User: What surface does this 80-residue minibinder cover on Methanohalobium peptidyl-tRNA hydrolase?

Target, possibly one domain: MFEKLKNFHNKFVPSTCNHQCRQVIVYCTQSYLSHEDYVDKIDHVAKASINKANEMDYDIWCCYCYQDTVLLMCNDFSEMDELYEKAVYGVGVPASFICNKNNNMIMMAIGPAKAQIIDNLVKNFDYF

Starting binder: MKKRVRLRATVKLPNGLEIKATITANVETPEELEFVIYLLAALARDRVRHVAERLKNFSLSDTDGTPPEIEIEIEIEEEE

Reply: The site spans helices, strands and loops, mixing hydrophobic and charged side chains. All structures and binding outcomes here are computed predictions, not measurements.

User: The start has no reliable pose, so its contacts are unknown. After K20T in strand 2, how well does it bind?

Reply: Probably about as well as before. The predicted pose stays uncertain, and the start remains the baseline, our best design so far.

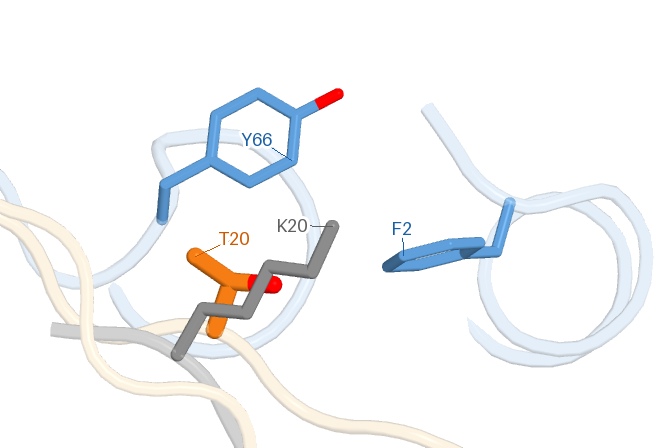
K20T with target F2 and Y66, showing the old side chain gray, the new orange and target residues blue. Dashes in these pictures mark polar contacts in a single prediction; some don't hold up in repeat predictions, and the text doesn't count them.

User: True or false: R8K/E31L, in strand 1 and helix 1, would outperform the baseline.

Reply: False, it is predicted to underperform. No settled pose explains why.

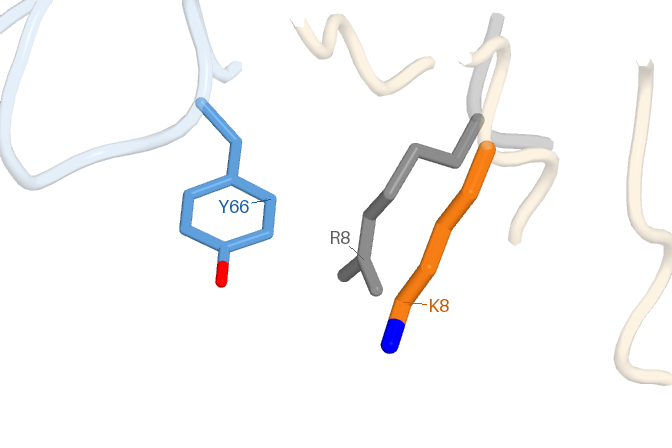
R8K with target Y66.

User: Does A25D/L55P, in strand 2 and a loop, hold on more tightly?

Reply: Seemingly not; its predicted grip loosens. Its placement is again too uncertain to interpret.

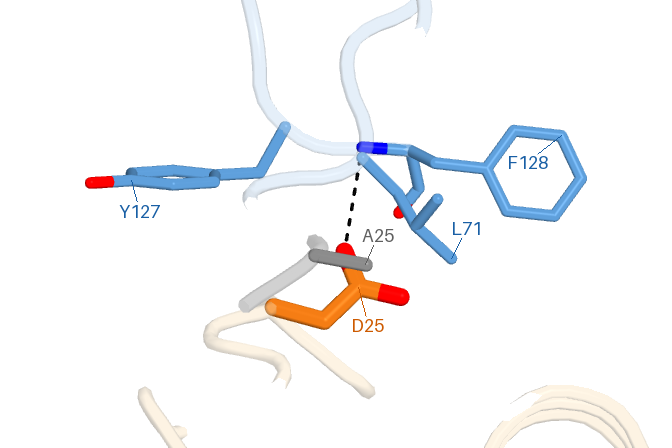
A25D with target L71, Y127 and F128.

User: After V36K in helix 1, how well does it bind?

Reply: Far better, by prediction, making this mutant the baseline. A defined pose appears, with K36 lying against target L71 and F128 and hydrogen-bonding to the F128 backbone. Lysine likely suits this spot by combining a hydrocarbon stem with a donor tip.

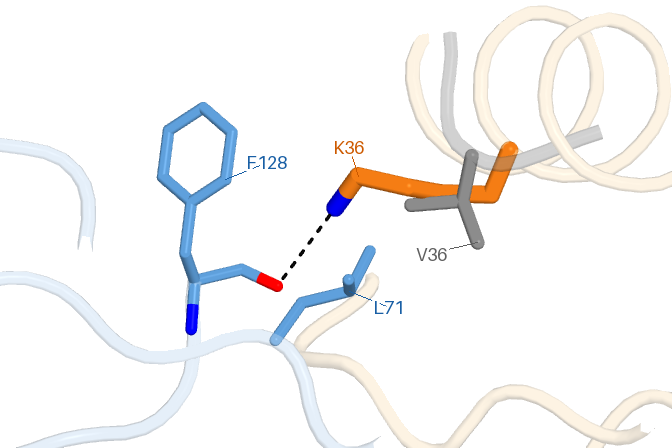
V36K with target L71 and F128.

User: Binder T22 pairs with target Y66 and T69. In helix 1, F35 meets target H35, Y38 and V39, and D46 abuts target D43. True or false: T22N/F35S/D46N would outperform the baseline.

Reply: False, it is expected to underperform. N22 keeps the backbone pairing but loses an additional bond to Y66, and S35 only grazes H35. These losses probably outweigh N46 replacing charge repulsion with a hydrogen bond to D43.

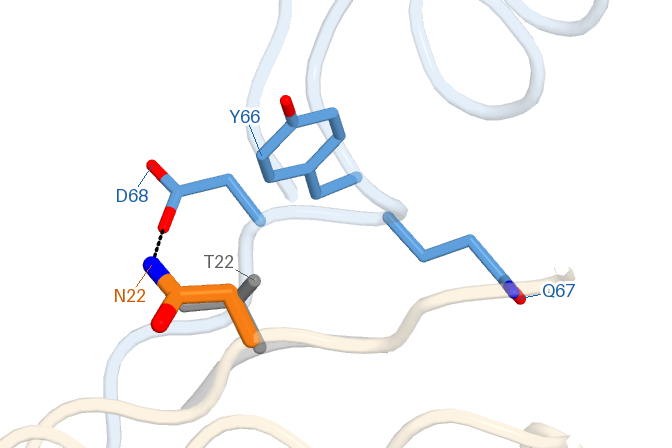
T22N with target Y66, Q67 and D68.

User: Strand residue L17 rests on target F2 and L5. Helical R47 hydrogen-bonds to target Q23, T69 and the Q67 backbone, and leans on W61. Does L17N/R47K hold on more tightly?

Reply: Seemingly not; its modelled grip loosens. The pose shifts, leaving N17 against target F8 and K47 against Q67. Losing leucine's hydrophobic contacts and arginine's hydrogen bonds may both matter.

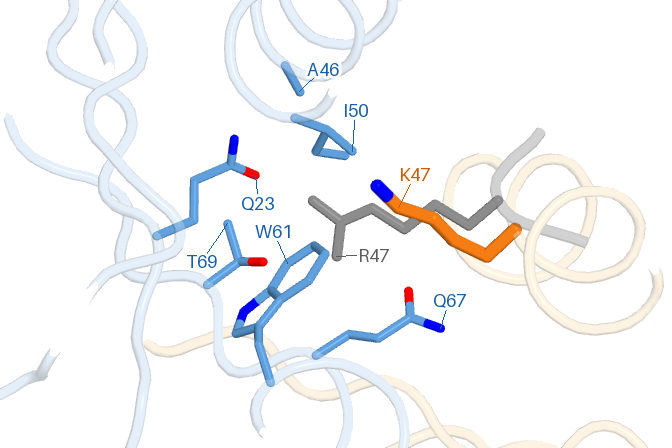
R47K with target Q23, A46, I50, W61, Q67 and T69.

User: In strand 2, E18's backbone bonds to target H9, while helical F35 and L39 together cover target H35, Y38, V39 and I42. How well does E18M/F35N/L39Q bind?

Reply: Far less well, the prediction says. In a shifted pose, M18 has no lasting contact, N35 skims H35 and Q39 retains only V39. Polar amides are probably poor cover for this largely hydrophobic patch.

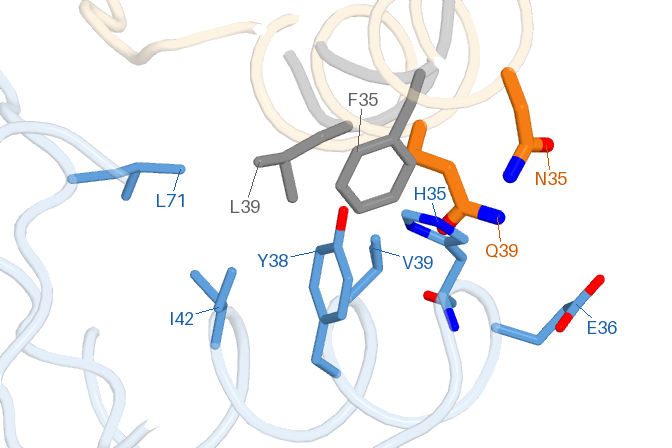
L39Q/F35N with target H35, E36, Y38, V39, I42 and L71.

User: Loop residue N57 has no consistent partner. True or false: N57D would outperform the baseline.

Reply: False, a tie is predicted. D57 just brushes target F2, apparently too lightly to matter.

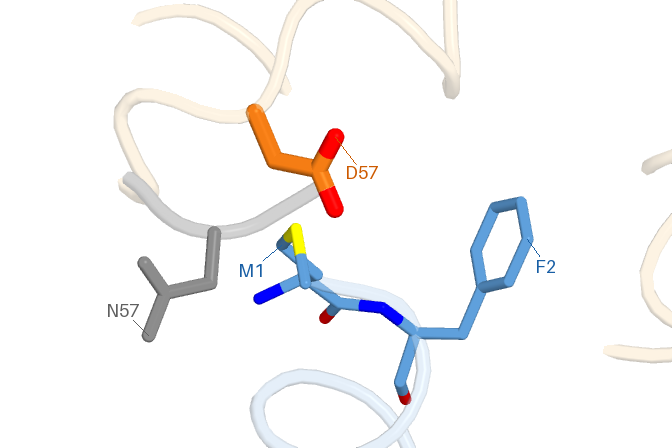
N57D with target M1 and F2.

User: Loop residue N15 grazes target F2. Does N15W hold on more tightly?

Reply: Seemingly not; its computed grip stays similar. W15 finds no stable partner and binder L17 loses target F2, so the extra bulk seems to go unused.

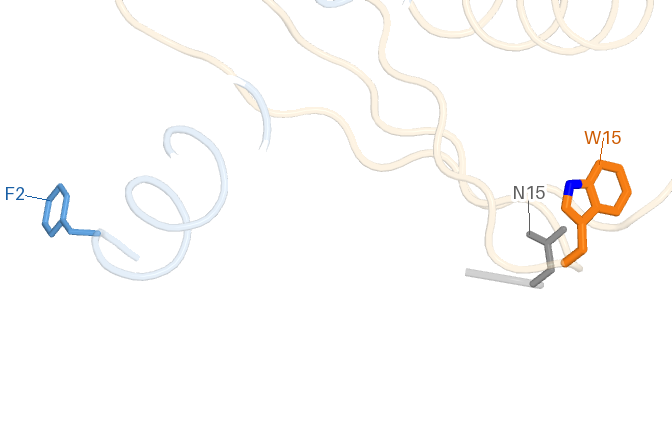
N15W with target F2.

User: Binder K36 engages target L71 and F128. After K36L, how well does it bind?

Reply: It is predicted to bind far less well. L36 scarcely reaches L71, and both packing and hydrogen bonding to F128 vanish. This suggests that hydrophobicity cannot replace lysine's reach and amino group.

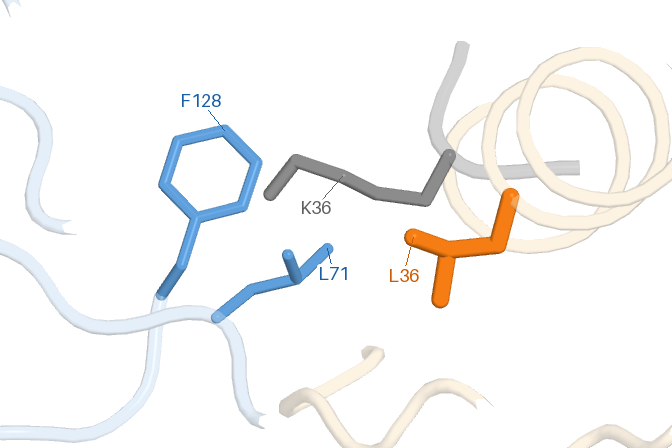
K36L with target L71 and F128.

User: Strand residue A21 skims target Y66 and Q67, L39 covers target Y38, V39 and I42, and helical A42 brushes V39. Would A21V/L39M/A42G outperform the baseline?

Reply: No, they are expected to tie. V21 presses against Q67, M39 keeps leucine's partners and adds target L71, and G42 loses contact. Methionine seems an acceptable hydrophobic replacement, though gains and losses could be cancelling.

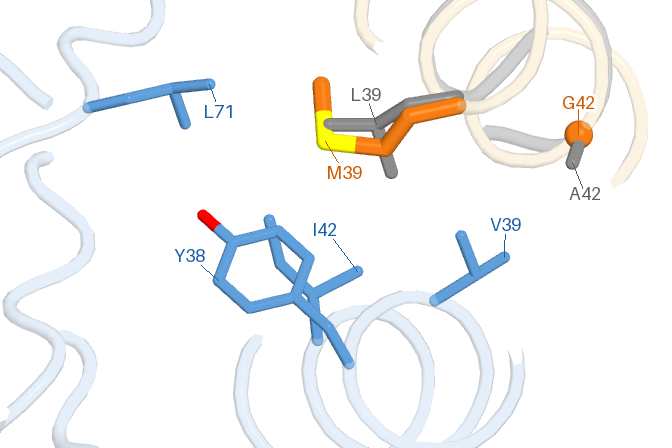
L39M/A42G with target Y38, V39, I42 and L71.

User: Binder A25 sits on target L71, and L55 on target M1 and L5. Does A25L/L55M hold on more tightly?

Reply: Seemingly not; its predicted grip loosens sharply. L25 still meets L71, but binder K36 no longer does, and M55 moves to target F2. Crowding at position 25 is plausible, although neither substitution is isolated.

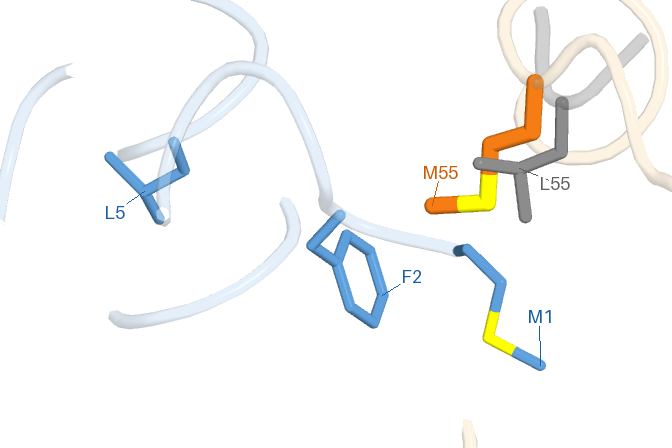
L55M with target M1, F2 and L5.

User: Binder F35 covers target H35, Y38 and V39, while R47 bonds to target Q23, Q67 and T69. How well does F35N/R47K bind?

Reply: Far less well, by prediction. K47 keeps bonds to Q23 and T69 but loses Q67, and N35 hardly reaches H35. Every mutant with a small polar residue at 35 has suffered, hinting that the ring matters, but each carries other substitutions.

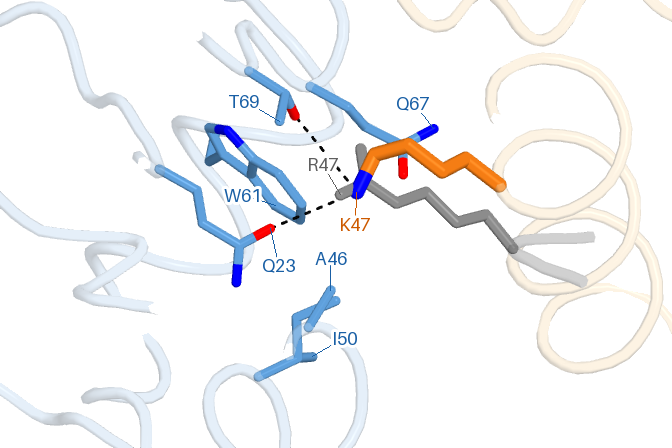
R47K with target Q23, A46, I50, W61, Q67 and T69.

User: In strand 1, R4 lies against target Y127 and hydrogen-bonds to it. True or false: R4M would outperform the baseline.

Reply: False, the computed result is a tie. M4 keeps the packing without the hydrogen bond, which therefore looks dispensable.

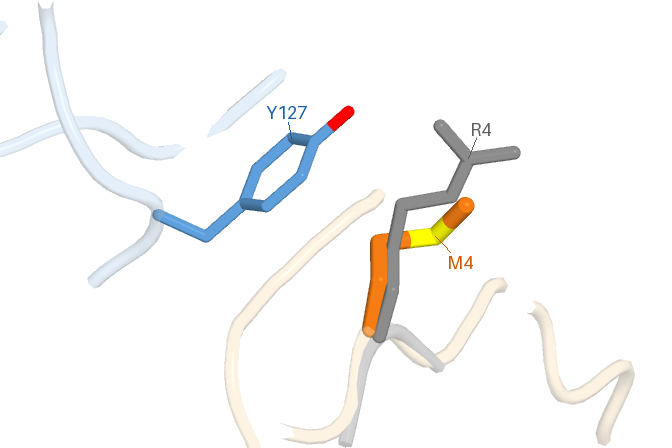
R4M with target Y127.

User: In strand 2, T24 pairs with target T69 and L71 and touches V70 and Y127. Binder N26 touches Y127 and pairs with target F128. Does T24R/N26S hold on more tightly?

Reply: Seemingly yes; predicted binding improves, and this becomes the baseline. Both positions keep their contacts, and R24 adds packing and a salt bridge with target D68. That may outweigh the nearby positive charge of target R22, though S26 could also contribute.

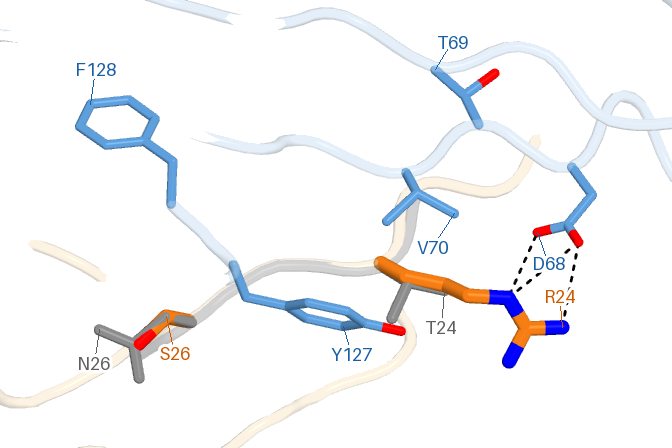
T24R/N26S with target D68, T69, V70, Y127 and F128.

User: Binder A42 only brushes target V39. After A42K, how well does it bind?

Reply: About as well as before, by prediction. K42 rests on V39 and forms a salt bridge with target D43, while binder L39 loses target Y38. The changes may offset each other, and exposed salt bridges often add little.

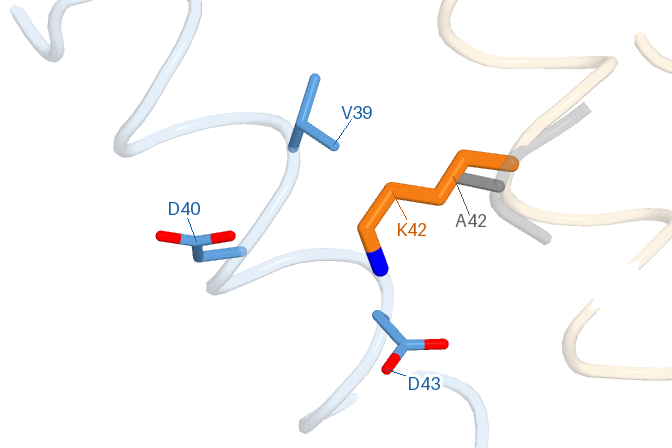
A42K with target V39, D40 and D43.

User: Binder K36 holds target L71 and F128, L39 covers target Y38, V39 and I42, and loop residue F58 meets target F12. True or false: K36M/L39K/F58Y would outperform the baseline.

Reply: False, it is predicted to fall far short. The binder shifts, with M36 on target H35 and Y38, K39 on V39 alone, and Y58 on target F2. Removing the bond to F128 and putting charge on a hydrophobic patch probably both hurt.

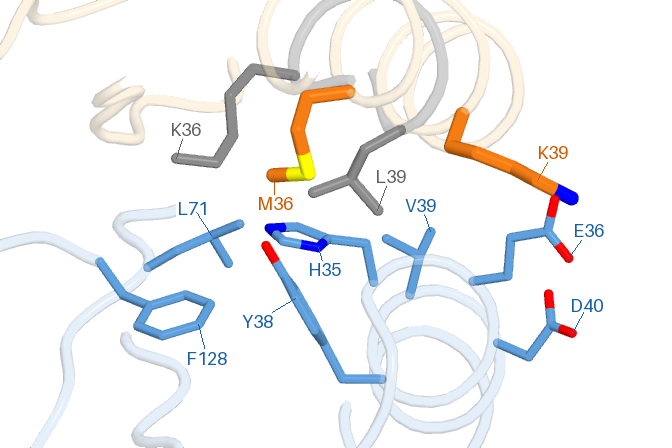
L39K/K36M with target H35, E36, Y38, V39, D40, L71 and F128.

User: In this baseline, A21 skims target Y66 and Q67, D46 abuts target D43, and L55 has no regular partner. Does A21T/D46S/L55M hold on more tightly?

Reply: Seemingly yes; its modelled grip tightens, and it becomes the baseline. T21 hydrogen-bonds to Q67, S46 trades repulsion for a hydrogen bond to D43, and M55 settles on target L5 and F8. Binder R54 also gains bonds to target I50 and N51. Any of these may help, and none earns sole credit.

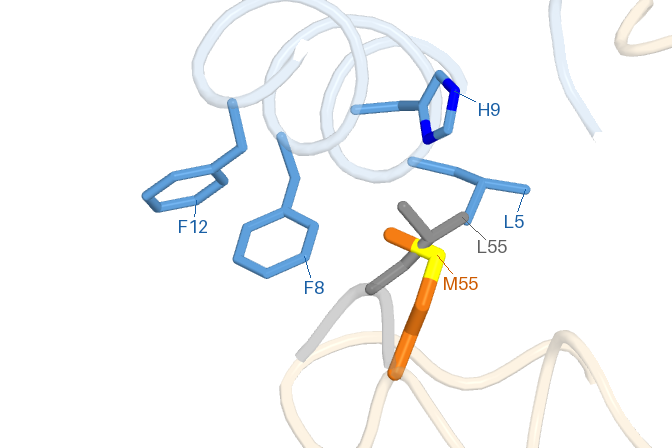
L55M with target L5, F8, H9 and F12.

User: Strand residue K20 rests on target Y66, I23 grazes target T69 and L71, and loop residue K56 lacks a partner. How well does K20S/I23L/K56G bind?

Reply: About as well as before, the prediction suggests. S20 keeps Y66, L23 fits more closely against T69 and L71, and G56 stays unengaged. Binder M55 loses target F8, perhaps cancelling any gain.

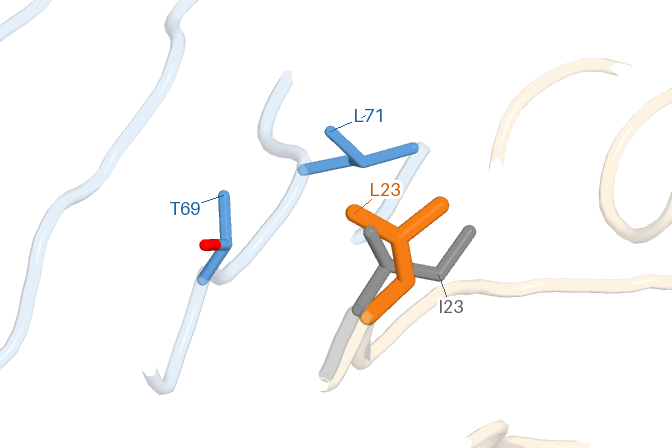
I23L with target T69 and L71.

User: Which design is best overall, and what does this target want?

Reply: The best carries A21T/T24R/N26S/V36K/D46S/L55M. It has a confidently modelled interface and is predicted to bind far better than the start.

Its sequence: MKKRVRLRATVKLPNGLEIKTTIRASVETPEELEFKIYLLAALARSRVRHVAERMKNFSLSDTDGTPPEIEIEIEIEEEE

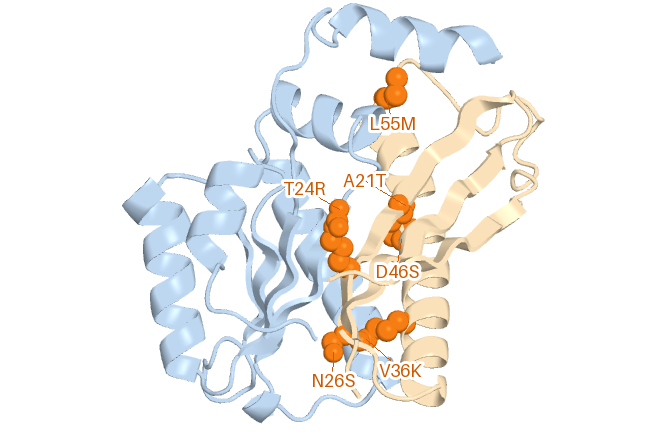
The final complex, with the target pale blue, the binder pale orange and side chains changed from the start as orange spheres.

The predictions favor a binder strand whose backbone pairs with the target at binder positions 22, 24 and 26. Beside it, the helix does best with lysine at 36 reaching target F128, hydrophobic residues at 35 and 39 covering the patch around target V39, and arginine at 47 bonding to target Q23, Q67 and T69.

Other preferences rest on grouped substitutions. Arginine at 24, facing target D68, is favored together with serine at 26. Small hydroxyl side chains at 21 and 46, facing target Q67 and D43, are favored together with methionine at 55.

The predictions argue against valine or leucine at 36. More tentatively, they disfavor polar residues at 35 or 39, lysine at 47, anything bulkier than alanine at 25, and an acid facing target D43.